Student: The target is a pentatricopeptide repeat-containing protein from Polarella glacialis: MLEVRVVPNEITDNAAISACEKGSQVQWQLALNSVRLMPDVRLVPNEITYSAAISSCGKGGQWQLALNLLSLMPAVRLVPNEITYIVAVSACENGGQWQLALSLLSLMPDVRVVPNVITYNAPISACKKAGQWQLALDLLSHMPAARVVPNEITYNAAISACEQSYEIERGLQLLWESKERGGSLSVGLTE

The starting design is a 63-residue minibinder: MSFEELYDEIDGEDPRTVFRIIVDAYDDAVENGDSDEAIDELIDFAIDYFFRKYGLPDPRRRF

What does the site look like?

Tutor: The target's helices present a hydrophobic patch of Ile159, Ile168, Leu172, Leu175 and Trp176, bordered by polar Glu152, Asn156, Glu163 and Lys179. The binder covers it with its second and third helices and the following loop. All structures and binding outcomes here are computed predictions, not measurements.

Student: In the first step, is predicted binding diminished by the binder mutation Val23Tyr?

Tutor: No, it is about the same. On helix 2, valine touches target Ile159 and Glu163. Tyrosine adds Ser160, and binder Tyr26 gains a hydrogen bond to target Asn156, without evident benefit. The starting design remains the incumbent, our best so far.

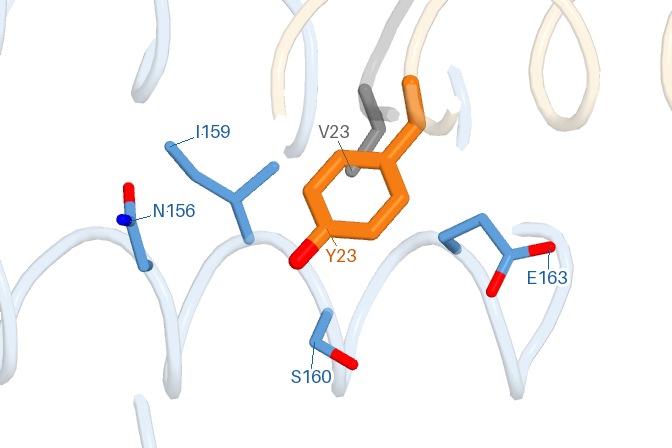
Val23Tyr is shown near target Ile159, Ser160 and Glu163, with the old side chain gray, the new one orange and target residues blue. These views use one predicted model apiece and draw its polar contacts as dashes; a bond that most other predictions lack is treated as absent in the text.

Student: In what direction, if any, would Phe19Asn with Arg60Tyr move binding?

Tutor: Sharply downward, by prediction. Phe19 lies against target Glu163, Ile168, Gly171 and Leu172, and Arg60 against target Trp176. The variant cannot be placed reliably. Losing a ring from a largely hydrophobic hollow is a plausible cause, though either mutation could contribute.

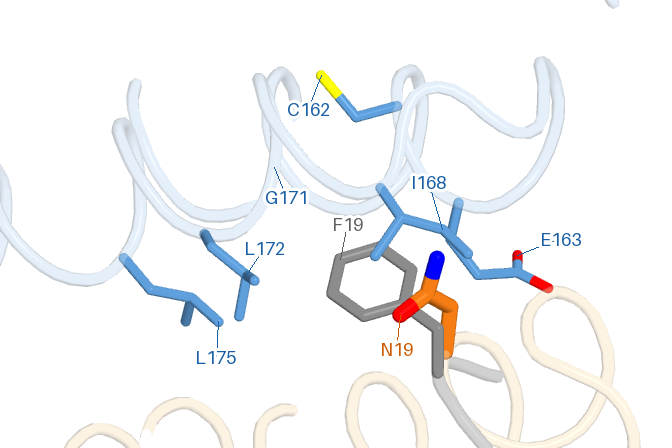
Phe19Asn is overlaid on the earlier pose near target Glu163, Ile168, Gly171 and Leu172.

Student: Where does Arg20Glu with Phe50Asn land relative to the incumbent?

Tutor: Far below it, with no dependable modelled arrangement. Arg20 touches target Glu163, which glutamate might repel. Phe50, on helix 3, covers target Ile168 and Leu172, which probably suit polar asparagine poorly.

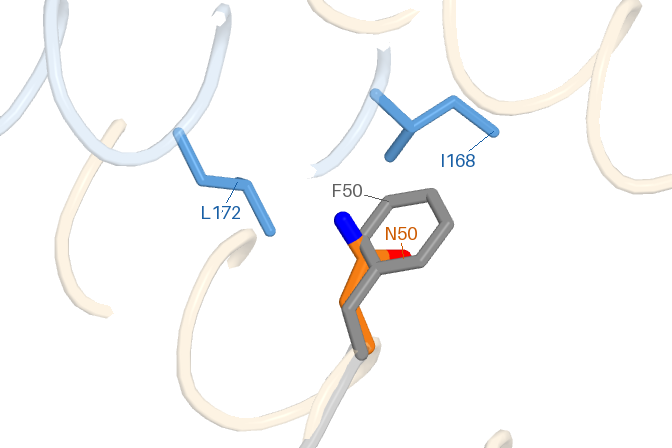
Phe50Asn is overlaid on the earlier pose beside target Ile168 and Leu172.

Student: Would a variant with Val23Leu, Val30Lys and Asp40Tyr bind weaker or stronger?

Tutor: Probably neither; the predictions are roughly equal. Leu23 extends to target Leu175. Lys30 forms a salt bridge with target Glu152 and a hydrogen bond with Asn156, residues that valine only grazes. Tyr40, like aspartate, meets target Lys179. The added contacts bring no net gain.

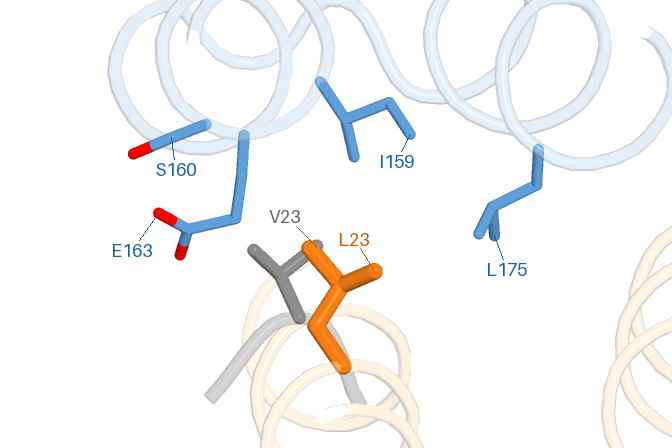
Val23Leu is shown with target Ile159, Glu163 and Leu175.

Student: Does the variant with Arg16His and Ile21Glu bind less well?

Tutor: No, it is predicted to bind just as well. His16 loses arginine's hydrogen bond to target Tyr166 but rests against that ring and Ile168. Position 21 has no steady target contact either way.

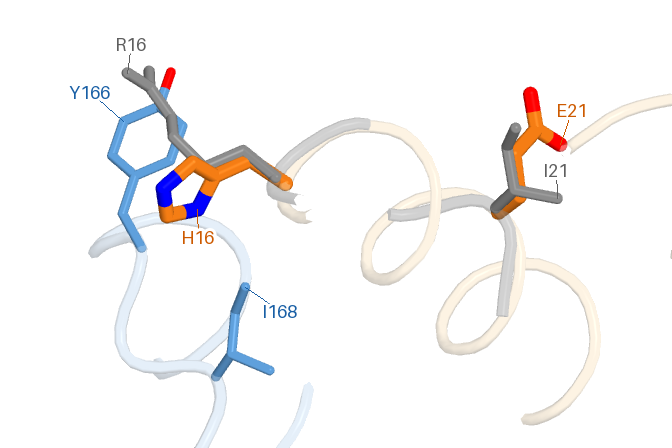
Arg16His and Ile21Glu are shown with target Tyr166 and Ile168.

Student: Are Ile39Arg, Ile43Leu and Ile47Met together likely to make the binder stickier?

Tutor: No, far less sticky in the prediction. On helix 3, Ile39 grazes target Glu152, Ile43 meets target Leu175 and Lys179, and Ile47 meets target Trp176. The mutations may disturb this face, but without a trustworthy pose the cause stays open.

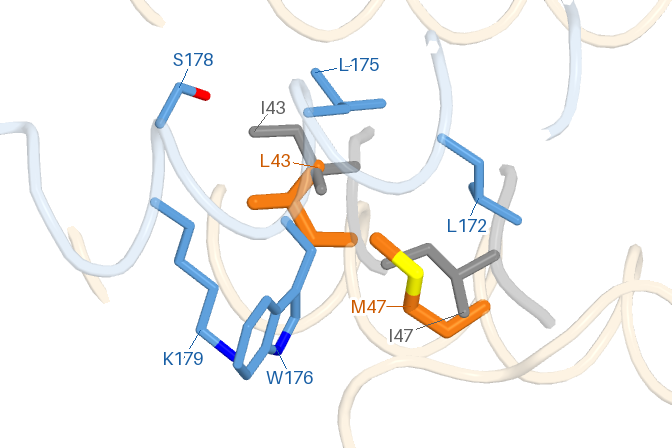
Ile43Leu and Ile47Met are shown with target Leu175, Trp176 and Lys179.

Student: Is binding diminished with Phe19Val, Asp36Asn and Ile47Phe?

Tutor: Yes, predicted binding falls greatly, and the binder's placement is uncertain. Valine may underfill the space by target Gly171, while Phe47 might crowd target Trp176. Binder Asp36 has no steady contact to lose.

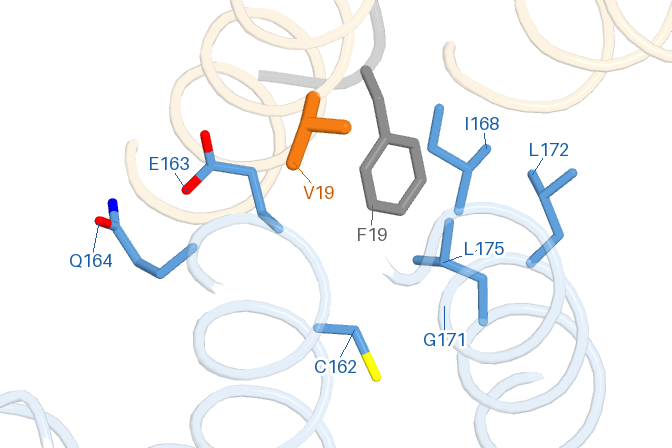
Phe19Val is overlaid on the earlier pose near target Ile168, Gly171 and Leu172.

Student: Which way, if any, would Arg16His with Leu56Phe move binding?

Tutor: Upward, by prediction, so both mutations enter the incumbent. In the binder's loop, Leu56 touches only target Ile168, whereas phenylalanine also reaches Glu169 and Leu172. His16 stays against target Tyr166 without the hydrogen bond. Broader hydrophobic coverage by Phe56 is a reasonable explanation, although neither mutation is tested alone.

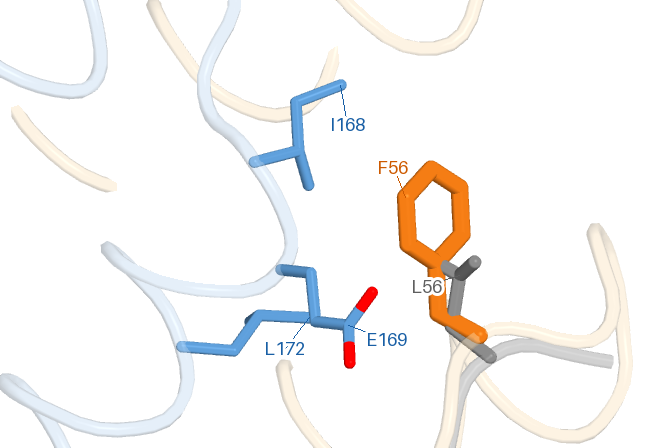
Leu56Phe is shown with target Ile168, Glu169 and Leu172.

Student: Where does the variant with Val30Ile, Glu31Phe and Phe63Gln land?

Tutor: Above the incumbent in predicted binding, and all three carry forward. Ile30 settles against target Glu152, which the shorter valine hardly reaches. Positions 31 and 63 make no steady target contact before or after. The closer fit may help, but the credit belongs to the set.

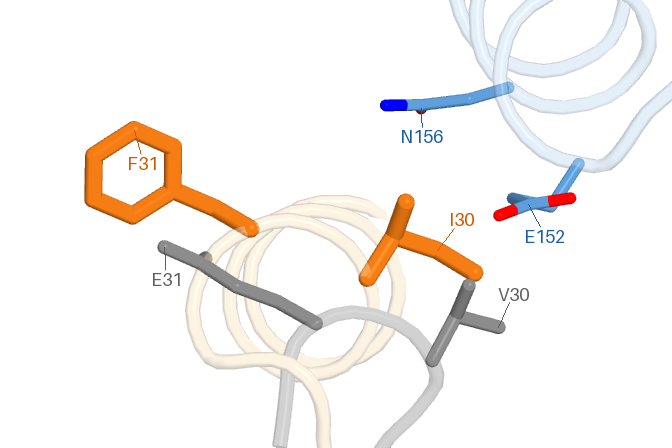
Val30Ile and Glu31Phe are shown with target Glu152 and Asn156.

Student: Would the Phe19Trp variant bind weaker or stronger?

Tutor: Much weaker, the prediction says. Tryptophan keeps phenylalanine's partners and adds target Ile159 and Leu175, but binder Asp24 now sits near the like-charged target Glu163. Perhaps the bigger ring forces a less comfortable fit. This single mutation shows how sensitive position 19 is.

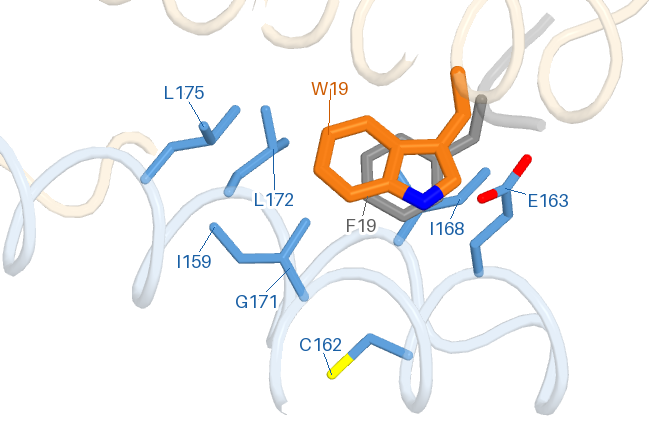
Phe19Trp is shown with target Ile159, Glu163, Gly171 and Leu175.

Student: Does the variant with Phe19Tyr, Phe50Leu and Arg62Met bind less well?

Tutor: Yes, far less well, as modelled. Tyr19 hydrogen-bonds to the backbone of target Ile159 but loses Leu172. Leu50 loses target Ile168, and position 62 stays out of steady contact. Binder His16 and Tyr26 also change contacts. The new hydrogen bonding may be poor compensation for lost hydrophobic coverage.

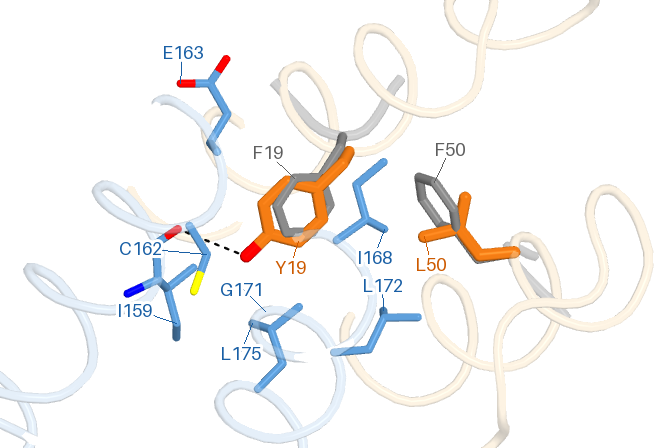
Phe19Tyr and Phe50Leu are shown with target Ile159, Ile168 and Leu172.

Student: Is Ile47Met alone likely to make the binder stickier?

Tutor: No, predicted binding is about unchanged. Flexible methionine keeps target Trp176 and adds Leu172 and Leu175, while binder Pro59 loses target Gln173. The incumbent stays. This hints that the earlier helix 3 setback involves Ile39Arg, Ile43Leu or the combination.

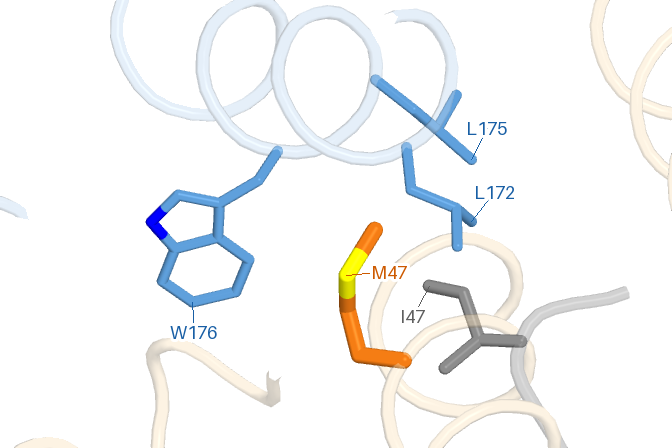
Ile47Met is shown with target Leu172, Leu175 and Trp176.

Student: Is binding diminished with Phe19Leu, Asp44Ser and Phe56Lys?

Tutor: Yes, severely, by prediction. Leu19 loses target Gly171 and Leu172, Ser44 gives up the salt bridge to target Lys179, and Lys56 retains only target Leu172. Any of these could matter, and new hydrogen bonds from binder His16 to target Glu163 apparently cannot compensate.

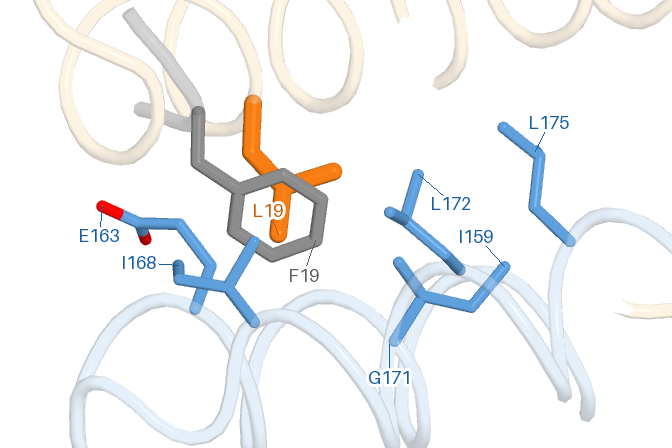
Phe19Leu is shown with target Glu163, Ile168, Gly171 and Leu172.

Student: In what direction, if any, would Tyr26Phe, Ile47Leu and Arg60Ser move binding?

Tutor: None to speak of; the prediction stays put. Phe26 loses the hydrogen bond to target Ser178 but still covers Asn156, Ile159 and Leu175, suggesting the hydroxyl is dispensable. Leu47 adds target Leu172, while Ser60 only brushes target Trp176. Gains and losses could be cancelling.

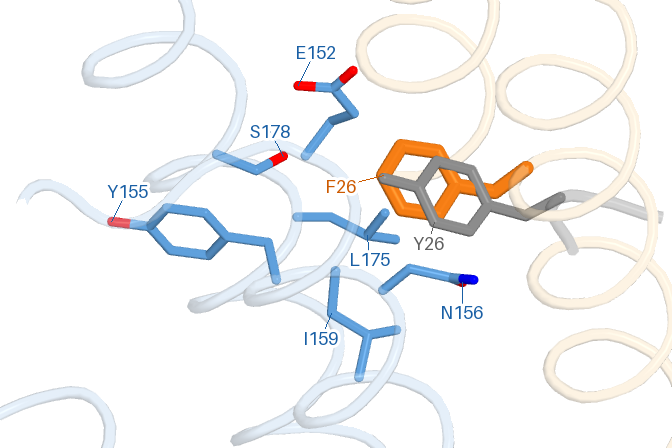
Tyr26Phe is shown with target Asn156, Ile159, Leu175 and Ser178.

Student: Where does the step with Asp27Glu, Asp40Ile and Ile43Val land?

Tutor: On par with the incumbent in predicted binding. Glu27 touches target Asn156 without aspartate's hydrogen bond. Ile40 still meets target Lys179, and Val43 still meets target Leu175 and Lys179, so the packing seems largely preserved.

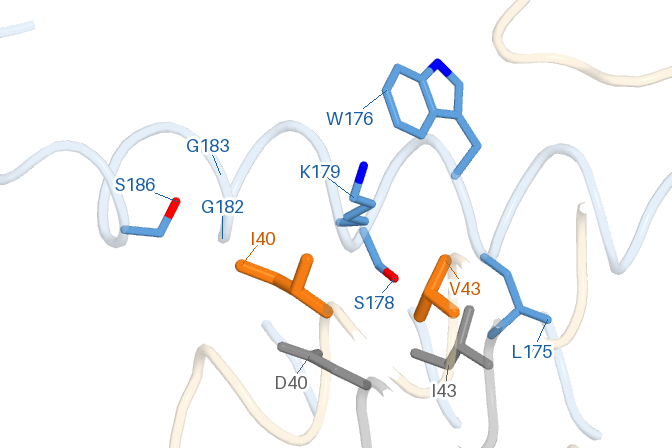
Ile43Val and Asp40Ile are shown with target Leu175 and Lys179.

Student: Would a variant with Phe19Asp, Arg20Met and Phe56Tyr bind weaker or stronger?

Tutor: Far weaker is the expectation, and no convincing pose emerges. Asp19 would put a negative charge among hydrophobic residues and beside target Glu163, just as Met20 removes a nearby positive one. The effect of Tyr56, where phenylalanine covers target Ile168 and Leu172, cannot be separated out.

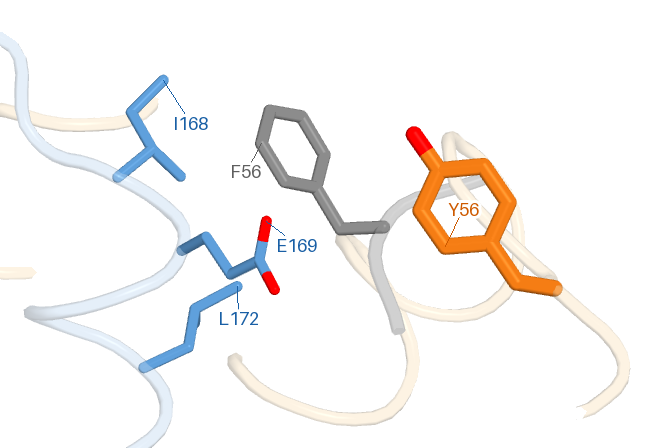
Phe56Tyr is overlaid on the earlier pose near target Ile168, Glu169 and Leu172.

Student: Does the Ala46Ile variant bind less well than the incumbent?

Tutor: Yes, it is predicted to bind less well. On helix 3, alanine skims target Leu172 and Leu175, while isoleucine rests against Leu175. The contacts alone don't explain the loss, though a branched side chain may be too bulky here.

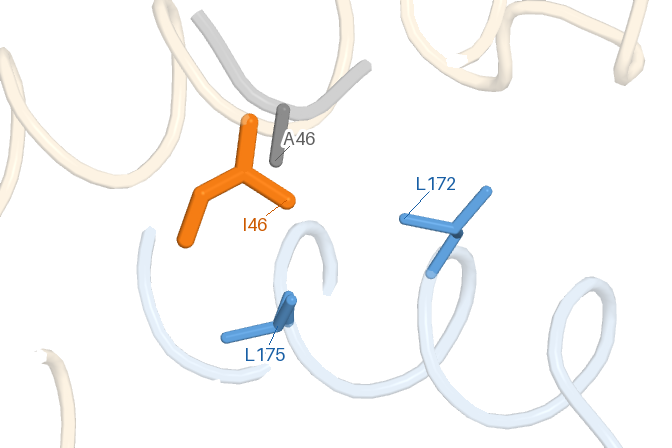
Ala46Ile is shown with target Leu172 and Leu175.

Student: Is Asp27Ser likely to make the binder stickier?

Tutor: Yes, it is predicted to be stickier, and it becomes the incumbent. Serine keeps the hydrogen bond to target Asn156 with less bulk, and binder Ile30 now also contacts that residue. Since the longer Glu27 brings no gain in its combination, a small, uncharged partner may better suit this acidic edge of the target.

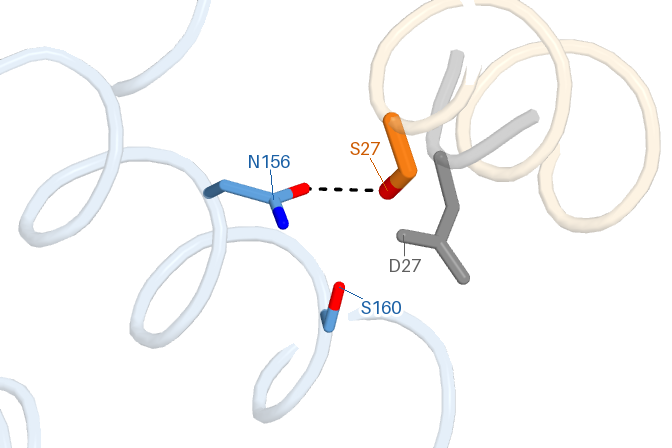
Asp27Ser is shown with target Asn156 and Ser160.

Student: Which design is best overall?

Tutor: The one carrying Arg16His, Asp27Ser, Val30Ile, Glu31Phe, Leu56Phe and Phe63Gln. It has a confidently modelled interface and is predicted to bind far better than the start: MSFEELYDEIDGEDPHTVFRIIVDAYSDAIFNGDSDEAIDELIDFAIDYFFRKYGFPDPRRRQ

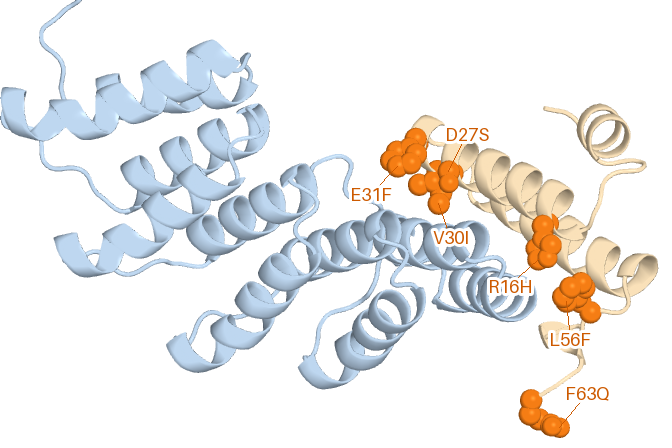
The final complex shows the target in pale blue and the binder in pale orange, with side chains that differ from the start as orange spheres.

Student: So what does this target want from a binder?

Tutor: The predictions favor phenylalanines at binder positions 19, 50 and 56, gathered around target Ile168 and Leu172. Position 19 looks strictest: every variant replacing it fares far worse, though only tryptophan is tested alone.

Around target Ile159, Leu175 and Trp176, they favor a ring at binder position 26 and aliphatic side chains at 43 and 47, with some freedom at 23 and 47 and a small alanine at 46. At the polar rim, the best design sets Ser27 against target Asn156, Ile30 against target Glu152, and Asp44 against target Lys179.

The predictions argue against extra bulk at 19 or 46, against polar or charged replacements in the phenylalanine cluster, and probably against acidic side chains near target Glu163.